Q: A tryptophan on one strand marks this site on a bacterial DUF4178 domain-containing protein.

The target is: MGTIRLQVIDDSISSDWWKKLVGRFVCIGDELEIRCWKEEVLEIQQASRYGTPSEDGLEVSVKGTVTDALLTELLTEAPADNGEFRKMTKYFSIFIKGKNMHFYSEHYGTELYITGASSDDISFFSKTIAPYEKQLSVCIDQSN

The starting 64-residue minibinder is: EEFVRFYVLDPDGEWQLIFKVPRENAVEKVQKMANRFPEGSPAREAIEEAIEGFKEDPEAFLDN

Predicted starting complex, target first:
Amino acid sequence: MGTIRLQVIDDSISSDWWKKLVGRFVCIGDELEIRCWKEEVLEIQQASRYGTPSEDGLEVSVKGTVTDALLTELLTEAPADNGEFRKMTKYFSIFIKGKNMHFYSEHYGTELYITGASSDDISFFSKTIAPYEKQLSVCIDQSN
Amino acid sequence: EEFVRFYVLDPDGEWQLIFKVPRENAVEKVQKMANRFPEGSPAREAIEEAIEGFKEDPEAFLDN
């Protein structure tokens, strides 16, 4: 089992790798939390389709379950690129908890933290990010 | 590559990690995030306060 940490270090990166990783690691039925800044009203409205919102500090936390509709949105949304701040996704934070795997996307997808990855998952991850190796900082920790 | 971590203080007095960026041009990158929010909004004020803290003591923000 392994832990993957990823940080985007080049703002020109595409979001294709992020979508491929979501498709691999995020499963319908997984436990979901989406967090948005309170000022991100449109994002909160969209996230609220997938769970129950509650306020928490400077953010709104939307807790629910991963549905097909959520996955379709995440896999098909246009890259949020206005030249001001590069985003892989519109959502500030996405926390997904599966049976043995956590998939945490932070800061609009510019940071990832994946736990419980199998050897096959790590191989898939490595192949997926290989074209972007100079645009990402990656740390993989495997323990047996 | 040297990275810095920006934290904001929420209304409950808890630190929230908002971004890890390369130290080079860190202020410009984090200011771009702040600029998405209206002037005077809680998010804008919190992020800009973190930027001012970084300018005063950049070493305190290093991701070691």

How are its variants compared?

A: Each is set against the template, the best design so far. The structures, like all gains, losses and neutral effects, are computational estimates rather than measurements.

Q: Tell me whether R36K, in the binder's first helix, affects binding.

A: It doesn't appear to, so the template stays. Modelled lysine keeps arginine's salt bridge to target E40 and hydrogen bond to target Y108, and still lies near the target's like-charged K87.

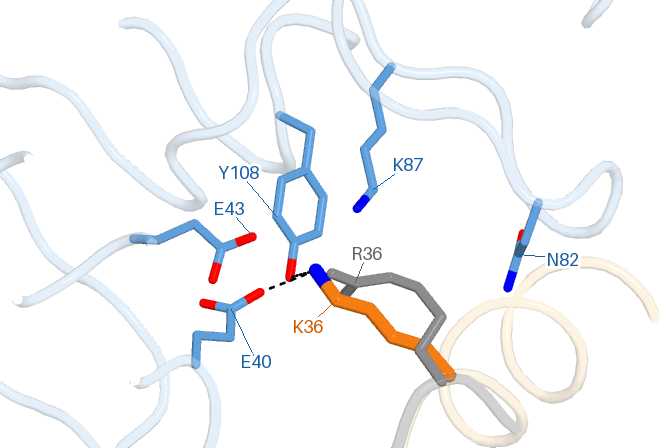
R36K near target E40, K87 and Y108, with the old side chain gray, the new one orange and target residues blue. Throughout, dashed lines are the polar contacts of just the one model drawn; only those that persist from model to model count as bonds in the text.

Q: Does the loop variant F37S bind less well than the template?

A: Yes, far less well by prediction, and it is dropped. The binder's phenylalanine rests against target W37, E39 and E40. The variant cannot be placed reliably, but serine is probably too small to cover that surface.

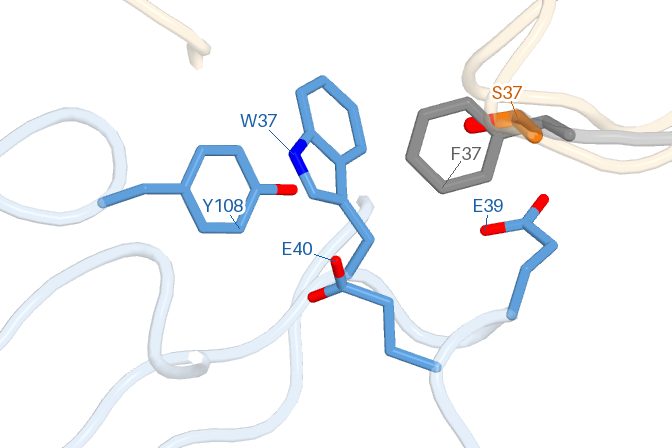
F37S laid onto the earlier design's pose, beside target W37, E39 and E40.

Q: Suppose P11S goes into the loop between the binder's strands. What happens?

A: Binding would probably weaken, so proline stays. It fits against target G57 and L58, and may stiffen the turn. Serine's contacts are unknown because the variant's placement is uncertain.

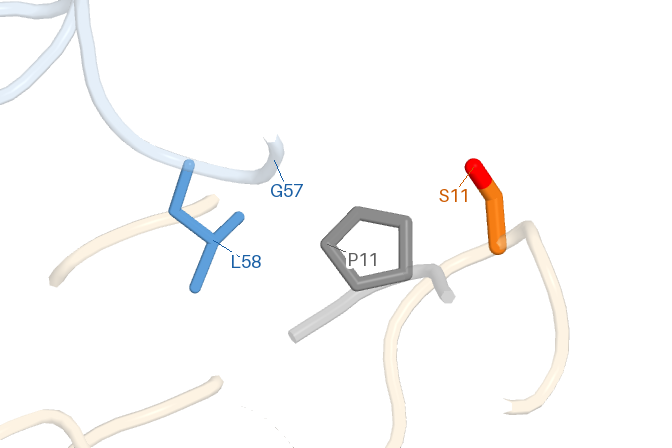
P11S with target G57 and L58.

Q: Is the binder worse after R36H?

A: No, it is predicted to bind about the same, and the template stands. Histidine gives up the bonds to target E40 and Y108, but touches target F85 and hydrogen-bonds to K87, perhaps an even trade.

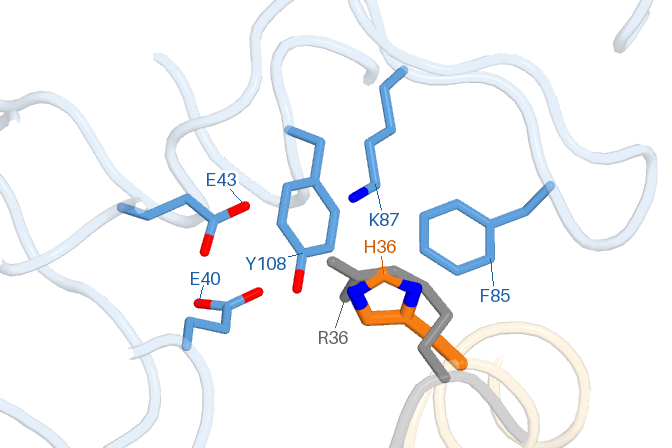
R36H among target E40, F85, K87 and Y108.

Q: Does L17S, in the second strand, affect binding?

A: It seems to: predicted binding improves, and the edit joins the template. Leucine leans on target H107, which serine only grazes, while binder R5 gains a salt bridge to target E111. The smaller residue may let the strands settle more favorably.

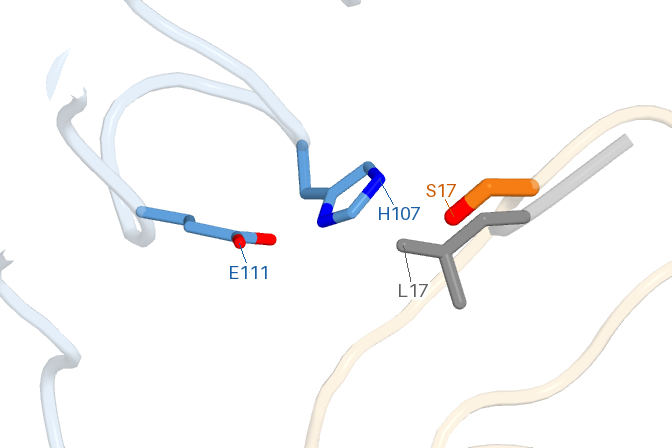
L17S with target H107 and E111.

Q: Does the K20R variant bind less well than this template?

A: No, it is computed to bind better and is carried forward. Both residues lie against target Q7 and E111 from the second strand, with a backbone hydrogen bond to Q7. Binder Q16 loses its hydrogen bond to target E59, so the contacts leave the gain unexplained.

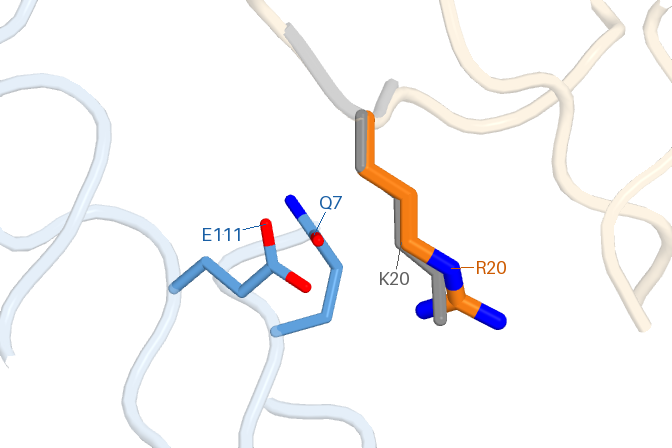
K20R beside target Q7 and E111.

Q: Suppose P11I is introduced. What happens to binding?

A: It would probably weaken, and the edit is set aside. Isoleucine only brushes target G57, whereas proline meets both G57 and L58. Since serine also falls short, proline's ring shape likely matters more than hydrophobicity.

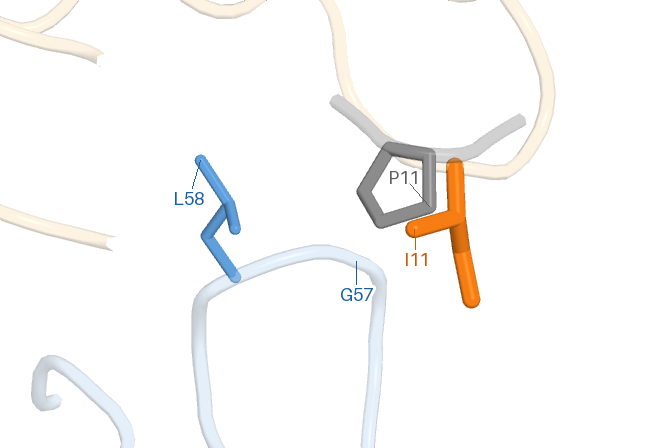
P11I near target G57 and L58.

Q: Is the binder worse after L9F, in the first strand?

A: Yes, it is predicted to bind worse, so leucine remains. Leucine scarcely reaches target L58, and phenylalanine finds no lasting target contact. Binder Q16 gains contact with target E59, which does not explain the decline.

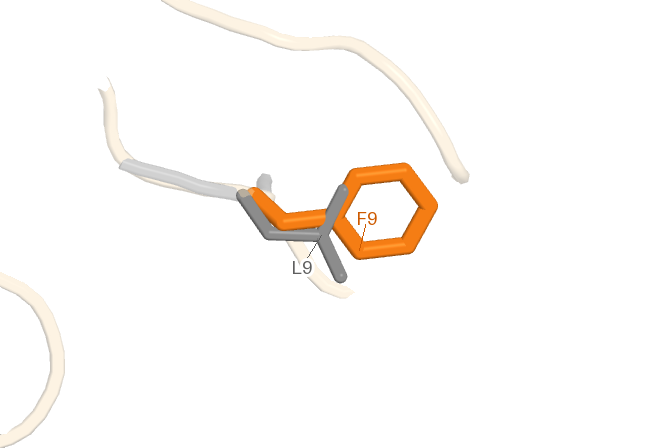
L9F, with no target residue close enough to draw.

Q: Tell me whether F37L affects binding.

A: It seems to: modelled binding weakens, and the template is unchanged. Leucine keeps contact with target W37 but loses E39, and several other contacts shift. Its cost is milder than serine's, suggesting that a smaller hydrophobic group partly replaces the ring.

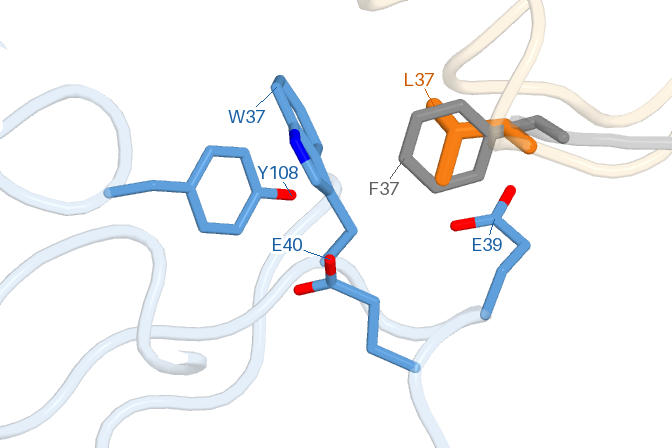
F37L with target W37, E39 and E40.

Q: Does I47W, in the second helix, make the binder bind less well?

A: Yes, by prediction, so isoleucine stays. Both residues touch target W37. Despite new hydrogen bonds elsewhere, binder V8, D10 and I18 lose contact with target L58, G57 and F92, respectively. The bulky ring may disturb the surrounding fit.

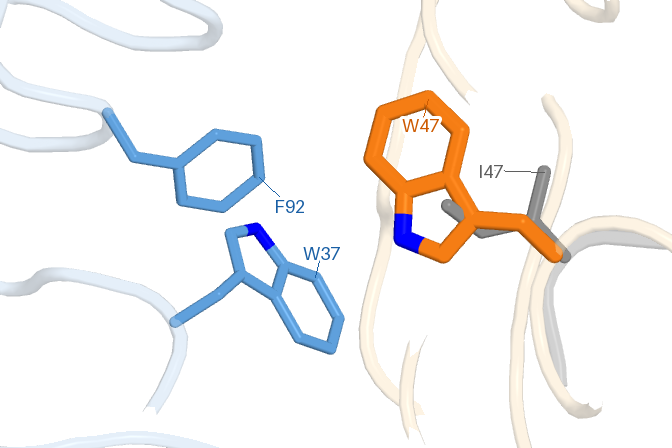
I47W beside target W37 and F92.

Q: Suppose F19A goes into the second strand. What follows?

A: Binding would likely improve, and this becomes the template. Phenylalanine presses on target F85 and H107, while alanine makes a backbone hydrogen bond to H107. Binder I18 loses its backbone bond to that histidine, but binder S17 gains a hydrogen bond to it. Removing bulk may help the strand seat.

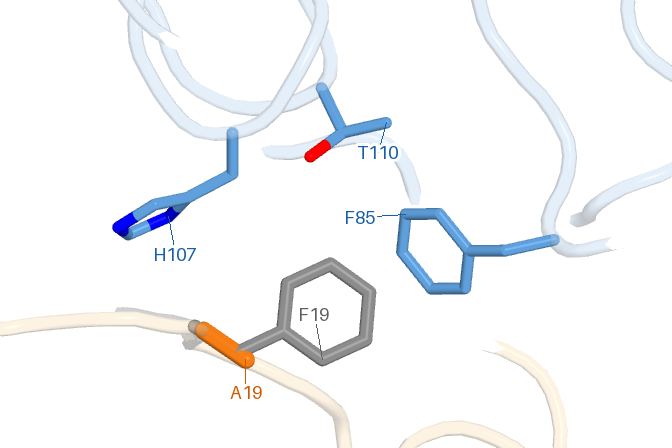
F19A near target F85, H107 and T110.

Q: Is the binder worse after V8Y, in the first strand?

A: No, it is predicted to bind better, and the edit is kept. Valine touches only target L58. Tyrosine also reaches target W37 and hydrogen-bonds to E59, and binder M33 gains contact with target Y108. A ring with a polar tip seems to suit this mixed surface, although the binder's nearby loop loses some contact.

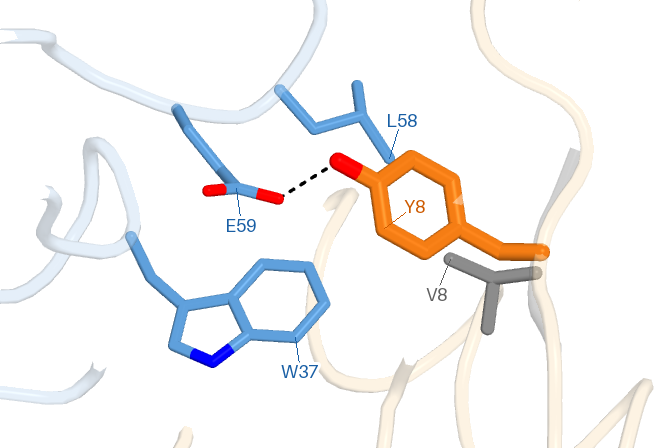
V8Y with target W37, L58 and E59.

Q: Does R36Y affect binding?

A: It doesn't appear to in the predictions, so arginine remains. Tyrosine loses the salt bridges to target E40 and E43, but lies against target E40, F85 and K87, hydrogen-bonding to the last. Added packing and relief from charge repulsion may compensate.

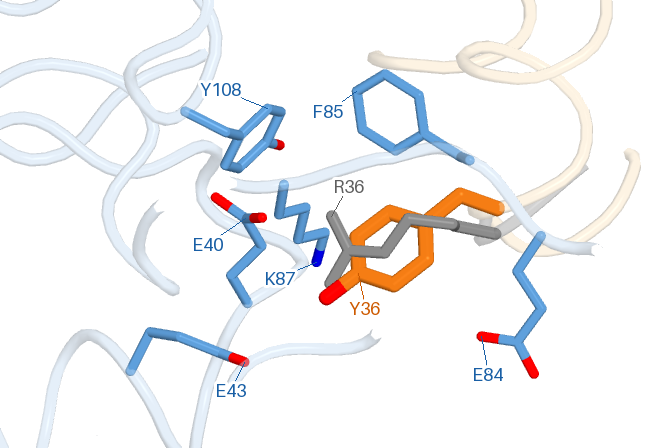
R36Y among target E40, E43, F85 and K87.

Q: Does the second-strand variant I18N bind less well than the template?

A: Yes, predicted binding is far weaker, and it is dropped. Isoleucine sits against target W37, while asparagine meets target F92 instead. Placing a polar amide in this aromatic patch is probably costly.

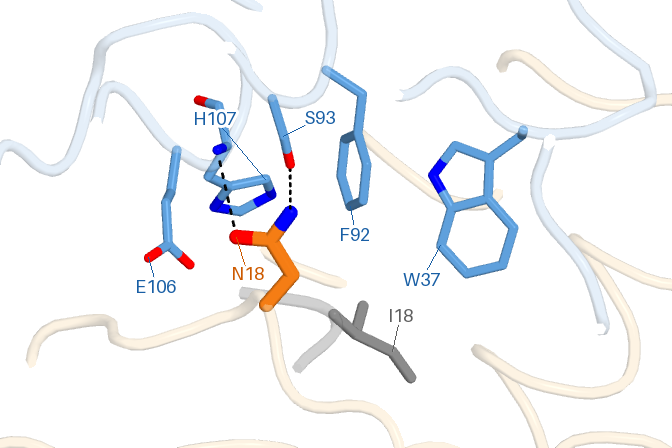
I18N near target W37, F92 and H107.

Q: Suppose A43L is made in the second helix. What happens?

A: Binding would probably weaken sharply, so alanine stays. Leucine still touches target W37 and E39, but alanine's backbone hydrogen bond to E39 disappears, and binder I18 parts from W37. The larger side chain may wedge the surfaces apart.

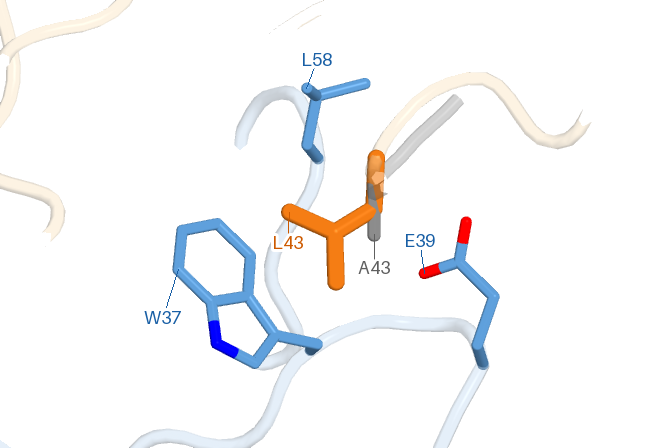
A43L beside target W37, E39 and L58.

Q: Is the binder worse after P42E, in the same helix?

A: No, it is expected to bind about the same, and the template stands. Proline only skims target E39 and L58. Glutamate adds a salt bridge to target K38, a backbone hydrogen bond to E39 and closer contact with L58. Why these bring no gain is unclear.

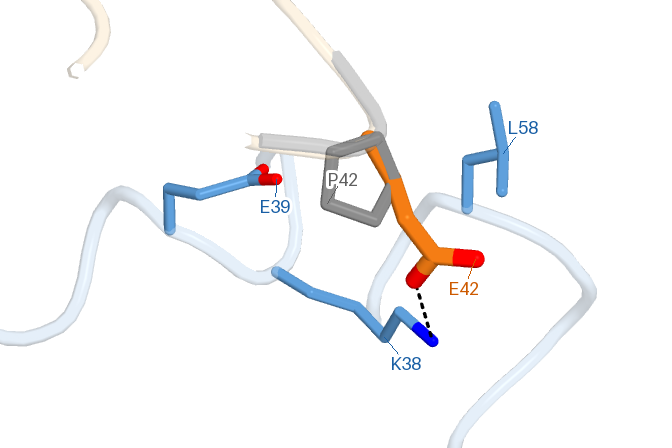
P42E with target K38, E39 and L58.

Q: Which design ranks best overall?

A: The one carrying V8Y, L17S, F19A and K20R, predicted to bind far better than the start, with a confidently modelled interface.

Its sequence is: EEFVRFYYLDPDGEWQSIARVPRENAVEKVQKMANRFPEGSPAREAIEEAIEGFKEDPEAFLDN

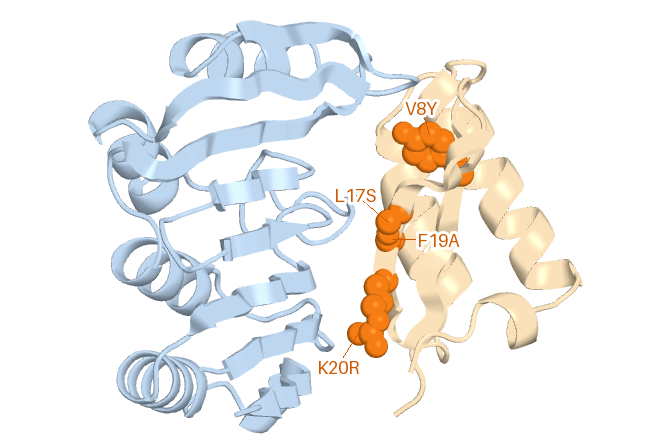
The final complex, with the target pale blue, the binder pale orange and side chains that differ from the start as orange spheres.

Q: What does this target want from a binder?

A: The predictions favor a close hydrophobic fit around target W37. On the binder, that means tyrosine at 8, which also bonds to target E59, phenylalanine at 37, isoleucine at 18 and 47, and a small alanine at 43. They also favor small residues at binder positions 17 and 19 beside target H107, arginine at 20 against target Q7 and E111, and proline at 11.

Binder position 36 tolerates charged or aromatic residues, and 42 accepts glutamate without predicted benefit. The predictions argue against extra bulk at 9, 43 or 47, a polar residue at 18, a smaller one at 37, and replacing the proline at 11.